# Substitutions in a minibinder against RecX

The target is the regulatory protein RecX from Anaerococcus.

Target sequence: MTYRTKQEEIRDFIALEIISGKLKDGDKLYAKTFFTNKFKVNPHYVDLAIASMIKAGFVFEAIDYYYIIANDDIIRRLKDEFSNRFINEFLDNMKSLGLDYDKALRLLEMRGMANG

Starting binder sequence: SEYTEEEFRRMIELIRKVRRSGSEEAYRELGREALENPPAFILAQKMLSSEEKERLFEINPEVREEVLQ

In silico complex, binder last:
């Protein structure tokens, strides 16, 4: 398990809410106080997290608010990013148990046959 | 600012309508609003997917020429 900075935690939180549909295209991003209370960071670090989300392309600034971008292109890109990360974490964890790729794949196949 | 918050939120609602219905009429309504308020549309179009943008410009060719220059 890899340590994440508070900026990364905030980014991932919003990205996962977009993927799950809790945040929809054109929604206003939460107020800074939501983030400072939830993640126990000062507002400057929230500003840095927002800047990273703008650079990643799923948040933009207009007038007095930040807004969510959750179109099909963005959701596909975010799902690819997280699925790759989760697969790599799974394989790393299996390797720590002494299970190589072939054994890990076989276990997934057995689990799929038992459920299906 | 070149537009009000109400004008911007109207643009967002039109984009949501396009996504919900996919209808040609929704695209025409969005195209008309883009021509009436180019600055709001230039920002709001970031919400459109590549496929939605292509269809918007097919239905409203003047938007590409008059707004995105």
């Amino acid at each position: 398990m890899t340590y994440r900075t508070k900026q990364e935690e905030i980014r991932d939180f919003i990205a996962l809410e977009i993927i799950s549909g809790k945040l929809k295209d054109g929604d206003k991003l939460y107020a800074k106080t939501f983030f400072t209370n939830k993640f126990k960071v000062n507002p400057h670090y929230v500003d840095l997290a927002i800047a990273s989300m703008i650079k990643a392309g799923f948040v933009f600034e207009a007038i007095d608010y930040y807004y969510i971008i959750a179109n099909d292109d963005i959701i596909r890109r975010l799902k690819d990013e997280f699925s790759n990360r989760f697969i790599n974490e799974f394989l790393d964890n299996m390797k720590s148990l002494g299970l190589d790729y072939d054994k890990a794949l076989r276990l997934l196949e057995m689990r799929g046959m038992a459920n299906g | 600012s070149e537009y009000t918050e109400e004008e911007f939120r109207r643009m967002i609602e039109l984009i949501r309508k396009v996504r919900r219905s996919g209808s040609e009429e929704a695209y025409r309504e969005l195209g008309r609003e883009a021509l009436e308020n180019p600055p709001a549309f230039i920002l709001a179009q970031k919400m459109l997917s590549s496929e939605e943008k292509e269809r918007l410009f097919e239905i409203n060719p003047e938007v590409r020429e008059e707004v995105l220059q």

All structures and binding effects described here are computed, and would need experiments to confirm them.

## L to W at position 43

Following L to W at position 43, the binder is predicted to bind the target more weakly. In the starting design, binder L43 in helix 3 rests against target A62. With tryptophan, the model finds no reliable placement for the binder, possibly because the double ring is too bulky for the site. The starting design remains the parent sequence.

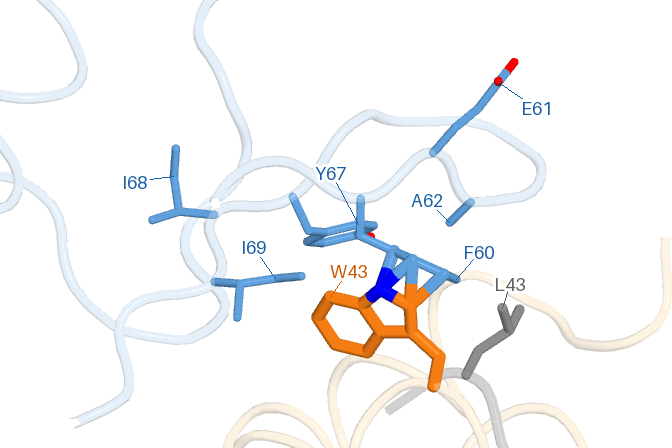
L to W at position 43, with the old side chain in gray, the new one in orange, and target F60, E61, A62, Y67, I68 and I69 in blue. In every panel, a dashed line is a polar contact in that particular model; the text follows the consensus of the predictions, so the two can differ.

## I to M at position 12

Given I to M at position 12, the model expects improved binding. In helix 1, isoleucine touches target G26 and Y67, whereas methionine lies against target D25 and G26. Its flexible, unbranched side chain may follow this loop more closely. Elsewhere, binder S1 gains contacts with target E61 and A62, including a hydrogen bond to the E61 backbone. Binder Y3 and E5 lose packing against target I63, as does binder F8 against target A62. This candidate becomes the parent sequence.

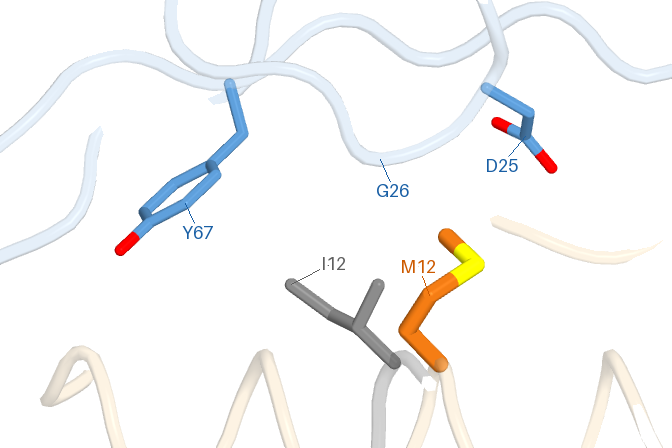
I to M at position 12, beside target D25, G26 and Y67.

## S to M at position 1, M to F at 12, L to A at 43

For S to M at position 1, M to F at position 12 and L to A at position 43, predicted binding is much lower. In the parent sequence, binder S1 meets target E61 and A62, binder M12 meets target D25 and G26, and binder L43 now meets target F60. The candidate cannot be docked with confidence, and the three effects cannot be separated here. None is kept.

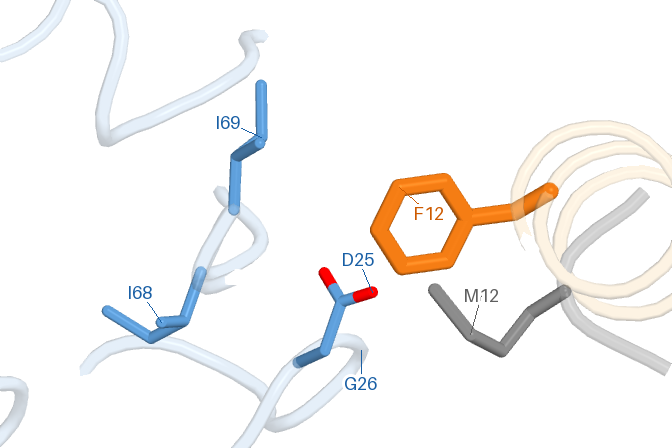
M to F at position 12, beside target D25, G26, I68 and I69.

## L to A at position 43

Engagement of the target by the variant with L to A at position 43 wanes sharply in the model. No dependable complex emerges, and alanine is probably too short to replace leucine against target F60. This substitution alone could account for the previous result, although that does not show the other two to be harmless. The parent sequence stands.

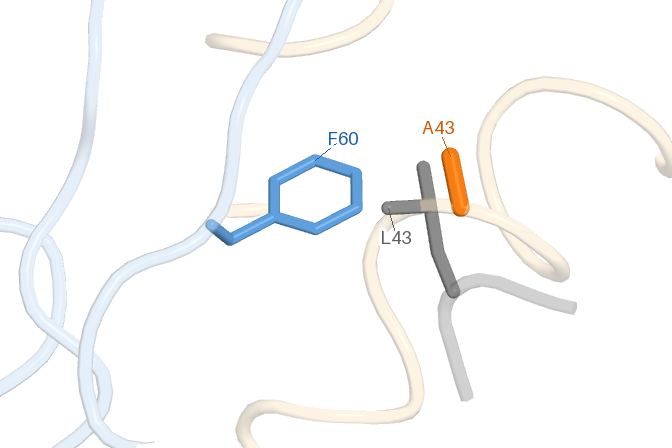
L to A at position 43, beside target F60.

## R to K at position 64

Following R to K at position 64, the binder is expected to bind about as strongly as before. Both side chains are positive, and neither makes lasting contact with the target from this site in helix 5. The parent sequence keeps arginine.

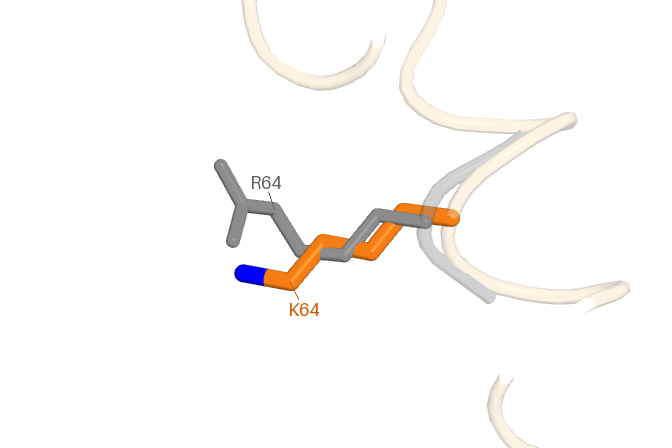
R to K at position 64, with no target residue near enough to draw.

## E to K at position 2

Given E to K at position 2, the model expects diminished binding. In the binder's N-terminal loop, glutamate only grazes target I63, while lysine settles against it. However, binder S1 loses its hydrogen bond to target E61 and its packing against E61 and A62, and the new contact may be too little to compensate. The candidate is set aside.

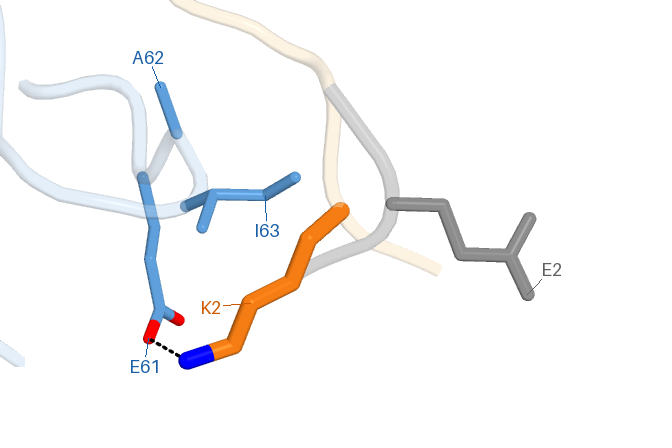
E to K at position 2, beside target E61, A62 and I63.

## F to L at position 8, M to L at 12

For F to L at position 8 with M to L at position 12, computed binding is much lower. In helix 1, binder F8 spans target G26, F60 and Y67, and binder M12 covers target D25 and G26. With two leucines, the binding mode becomes uncertain. Losing the ring's broad surface or methionine's reach could be responsible, but neither change is tested alone. Both are dropped.

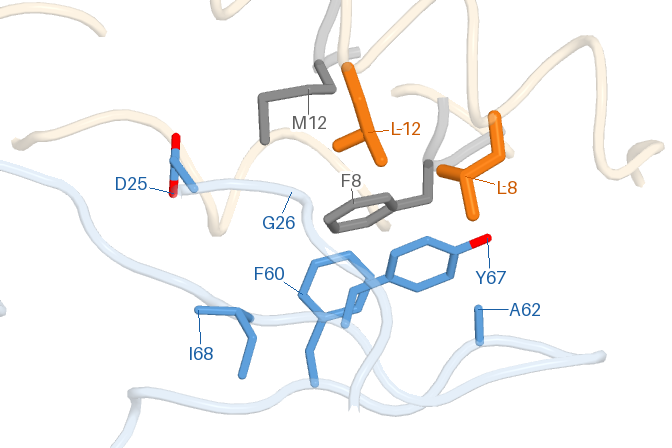
F to L at position 8 and M to L at position 12, beside target D25, G26, F60, A62, Y67 and I68.

## I to V at position 15

Predicted engagement of the target intensifies with I to V at position 15. Neither residue at this helix 1 site holds a contact with the target, but binder F8 gains packing against target I69, and binder R19 against target N71. The smaller side chain may let the helix settle differently. This candidate becomes the parent sequence.

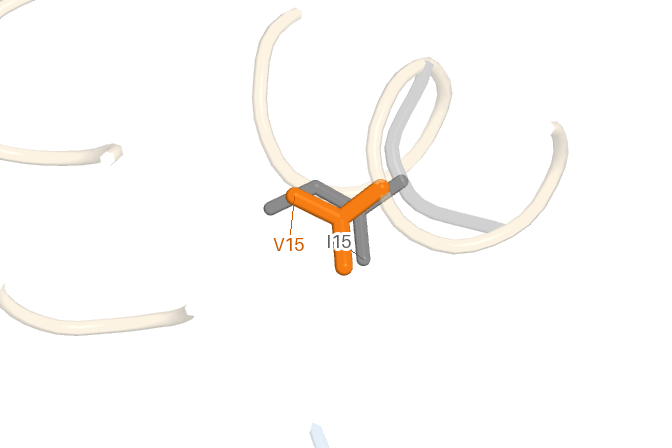
I to V at position 15, with no target residue near enough to draw.

## Y to A at position 3, M to F at 12, M to L at 47

Following Y to A at position 3, M to F at position 12 and M to L at position 47, the binder is predicted to bind far more weakly. In the parent sequence, binder Y3 lies against target F60 and A62 and shares a backbone hydrogen bond with target I63. Binder M12 covers target D25 and G26, and the backbone of binder M47 bonds to target N71. The candidate has no trustworthy bound structure to show which substitution matters, and it is discarded.

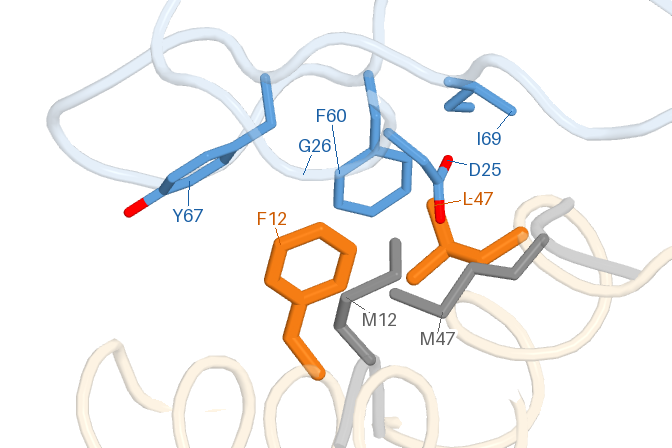
M to F at position 12 and M to L at position 47, beside target D25, G26, F60, Y67 and I69.

## E to K at position 2, P to R at 39

Given E to K at position 2 and P to R at position 39, the model expects improved binding. Where glutamate only brushes target I63, binder K2 packs against target E61 and I63 and forms a salt bridge with E61. Binder S1 again loses its contacts, but this time the charge pair may outweigh that loss. Position 39, in helix 3, has no stable target contact with either residue. Its role is unclear, since it is not changed alone and the binder has also acquired V15 since lysine was first tried. Both substitutions enter the parent sequence.

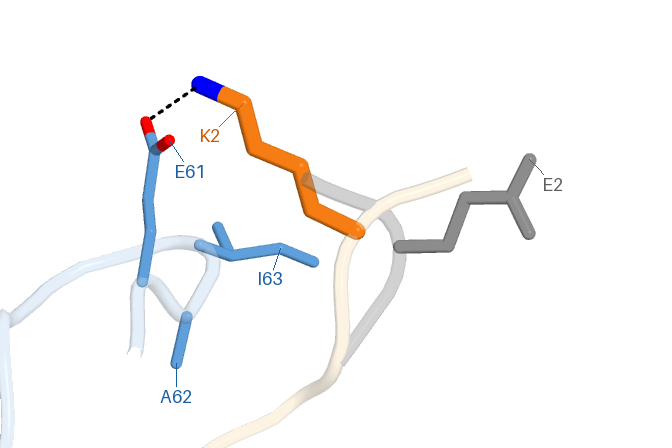
E to K at position 2, beside target E61, A62 and I63.

## R to K at position 19, K to Y at 46

For R to K at position 19 with K to Y at position 46, modelled binding is much lower. In the parent sequence, binder R19 forms a salt bridge with target D25 and touches target N71, while binder K46 lies against target F60. The candidate cannot be placed reliably. Lysine may lack arginine's reach, or tyrosine may crowd target F60, and the pair leaves this open. Neither is kept.

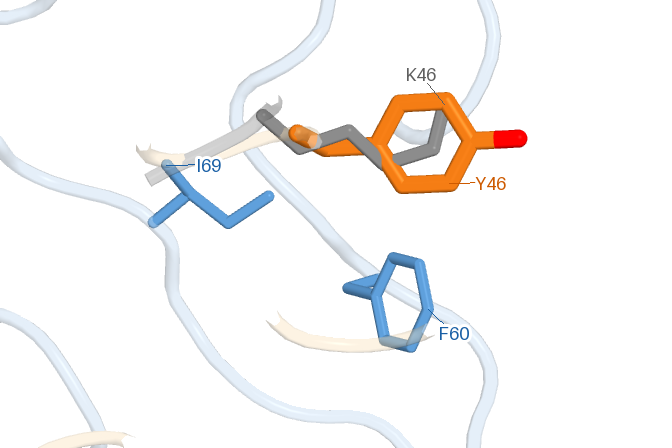
K to Y at position 46, beside target F60 and I69.

## L to F at position 43

Engagement of the target is predicted to wane sharply with L to F at position 43. Phenylalanine touches target F60 as leucine does, while packing against target I69 passes from binder F8 to binder M47. These contacts hardly explain so large a loss, although a rigid ring may fit less well than leucine. The parent sequence is unchanged.

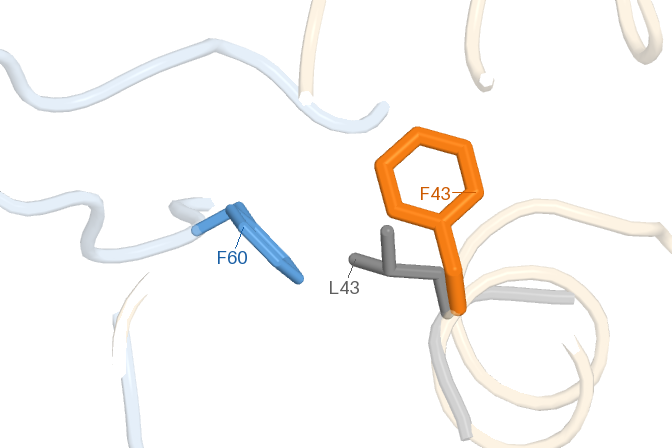
L to F at position 43, beside target F60.

## Y to A at position 3

Following Y to A at position 3, the binder is expected to bind far more weakly. Tyrosine rests against target F60 and makes a backbone-to-backbone hydrogen bond with target I63. Alanine loses both and only skims I63, suggesting that a larger side chain helps hold the binder's loop in place for that bond. Tyrosine stays.

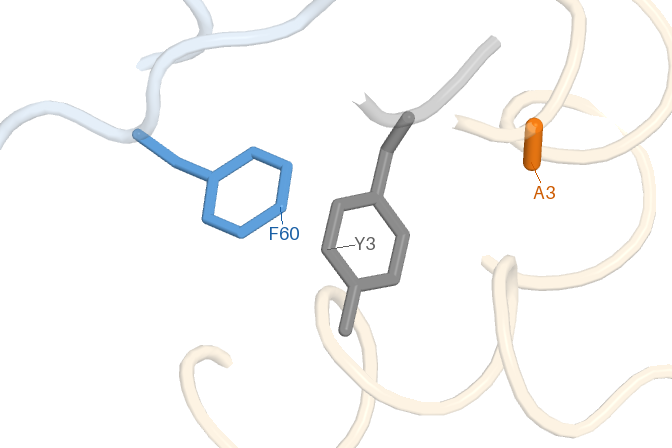
Y to A at position 3, beside target F60.

## F to A at position 41, E to K at 51, E to R at 66

Given F to A at position 41, E to K at position 51 and E to R at position 66, the model expects improved binding. These sites, in helices 3, 4 and 5, make no persistent target contact before or after, so contacts do not explain the gain. A more positive binder might suit the acidic target residues D25, E61, D72 and D73, but no single substitution can be credited. All three join the parent sequence.

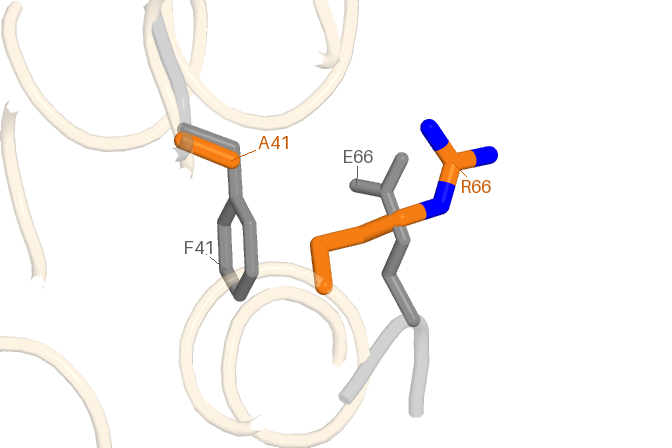
F to A at position 41 and E to R at position 66, with no target residue near enough to draw.

## A to F at position 41, K to P at 46, K to E at 51

For A to F at position 41, K to P at position 46 and K to E at position 51, predicted binding is much lower. Binder P46 retains contact with target F60 and adds a backbone hydrogen bond to target N71. However, the binder shifts, and its K2 loses the salt bridge to target E61 and the packing against target I63. Proline may distort helix 3, though the reversions at 41 and 51, still without steady target contacts, could also contribute. The parent sequence stands.

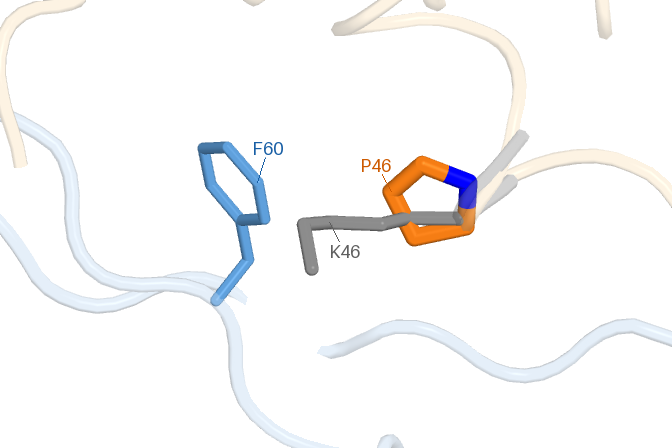
K to P at position 46, beside target F60.

## Y to V at position 3, T to V at 4, L to N at 48

Computed engagement of the target falls steeply with Y to V at position 3, T to V at position 4 and L to N at position 48. All three lie in loops. Binder V3 keeps the backbone bond to target I63 and touches target A62 as well as F60, while position 4 still only grazes I63. Binder N48 loses the backbone hydrogen bond that leucine makes to target N71, a plausible cause that is not isolated here. None is carried forward.

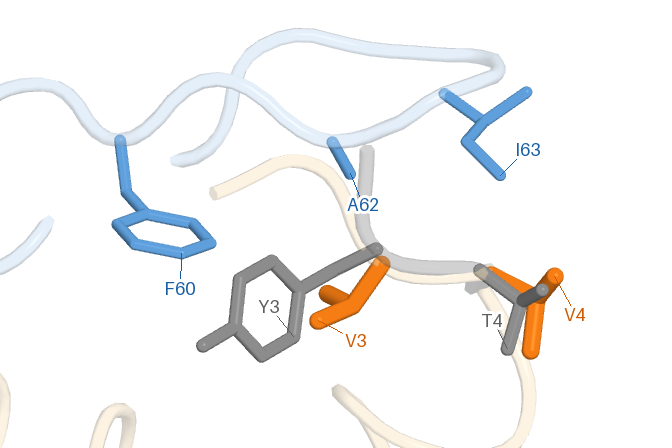
Y to V at position 3 and T to V at position 4, beside target F60, A62 and I63.

## R to M at position 19

Following R to M at position 19, the binder is predicted to bind far more weakly. Arginine in helix 1 forms a salt bridge with target D25, whereas uncharged methionine makes only glancing contact. Losing the charge pair is the likely cause. The parent sequence keeps arginine.

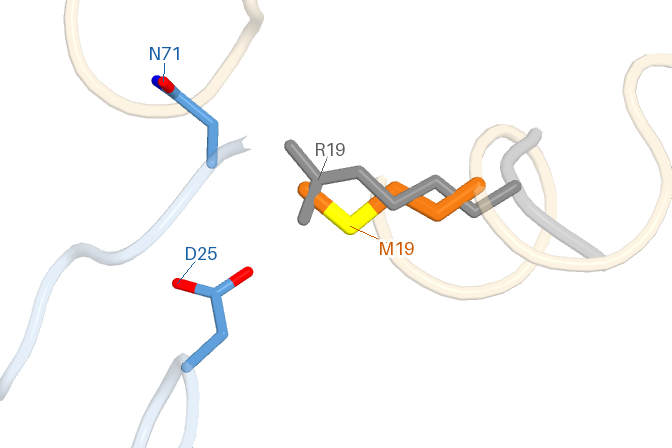
R to M at position 19, beside target D25 and N71.

## L to Y at position 43

Given L to Y at position 43, the model expects greatly diminished binding. Tyrosine gives up leucine's contact with target F60 without establishing another, and binder F8 loses its packing against target I69. With the tryptophan, phenylalanine and alanine results, this suggests a site suited to a medium-sized aliphatic side chain. Leucine stays.

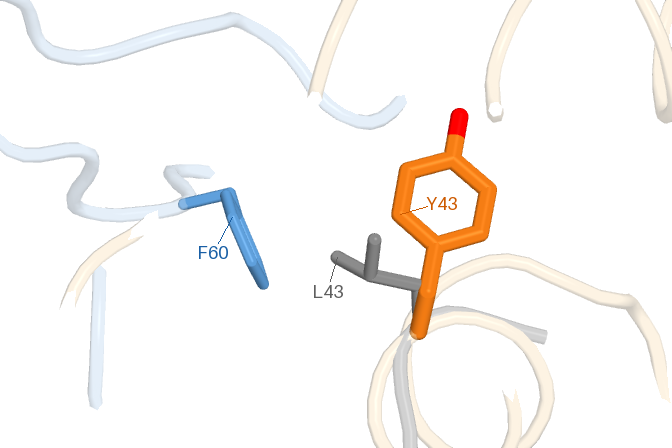
L to Y at position 43, beside target F60.

## Y to M at position 3

For Y to M at position 3, predicted binding is roughly steady. Methionine preserves the packing against target F60 and the backbone bond to target I63, so a ring appears unnecessary here. Binder M47 replaces binder F8 against target I69, and binder R16 loses its hydrogen bond to the backbone of target D25, with little net effect. The parent sequence keeps tyrosine.

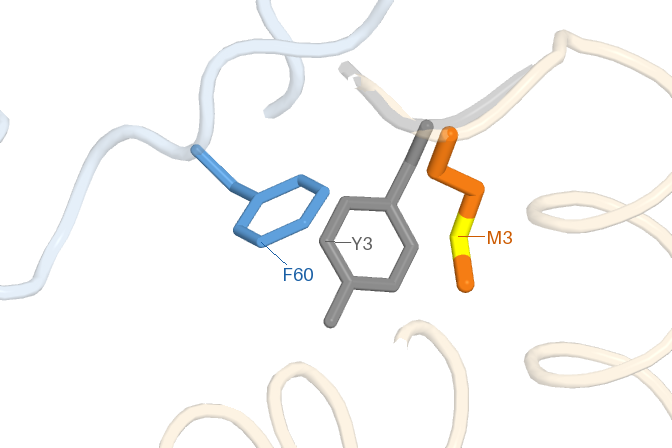
Y to M at position 3, beside target F60.

## The final design

The best design overall carries E to K at position 2, I to M at 12, I to V at 15, P to R at 39, F to A at 41, E to K at 51 and E to R at 66. Its predicted binding is far better than that of the starting design, and its interface is modelled with confidence.

Final binder sequence: SKYTEEEFRRMMELVRKVRRSGSEEAYRELGREALENPRAAILAQKMLSSKEKERLFEINPEVRERVLQ

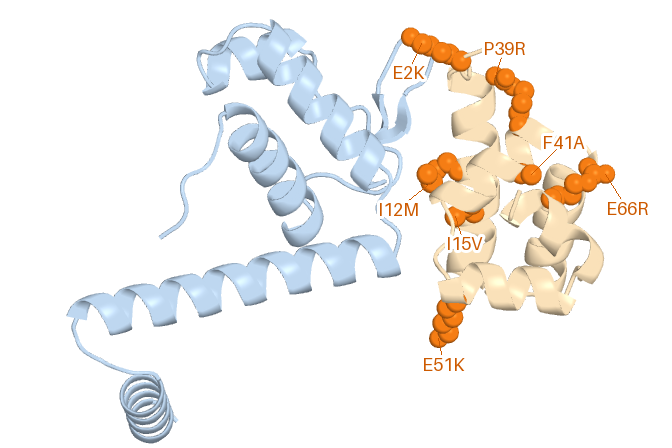
The whole final complex, with the target in pale blue, the binder in pale orange and the side chains that differ from the start as orange spheres.

## What this target wants from a binder

The predictions favor nonpolar packing around target F60, supplied by binder Y3, F8, L43 and K46. Position 43 does best with leucine, and alanine and all three aromatic replacements fare worse. Position 3 accepts tyrosine or methionine but not alanine. Binder F8 also reaches target G26, Y67 and I69, and at neighboring position 12, flexible methionine is preferred to isoleucine against target D25 and G26.

Around this patch, the predictions favor complementary charge, most clearly binder R19 against target D25. Binder K2 pairs with target E61, although lysine is part of a gain only in combination, and binder E5 pairs with target K28. The modelled hydrogen bonds also appear worth preserving: binder Y3 to target I63, binder R16 to target D25, the backbones of binder M47 and L48 to target N71, and binder S50 to target D73.

Away from the contacts, the predictions favor valine at position 15 and the combinations that add positive charge. They argue against removing the charge at 19, cutting back to alanine at 3 or 43, and placing a ring at 43. Replacing binder F8, M12, K46, M47 or L48 also looks risky, though that evidence comes only from combined substitutions.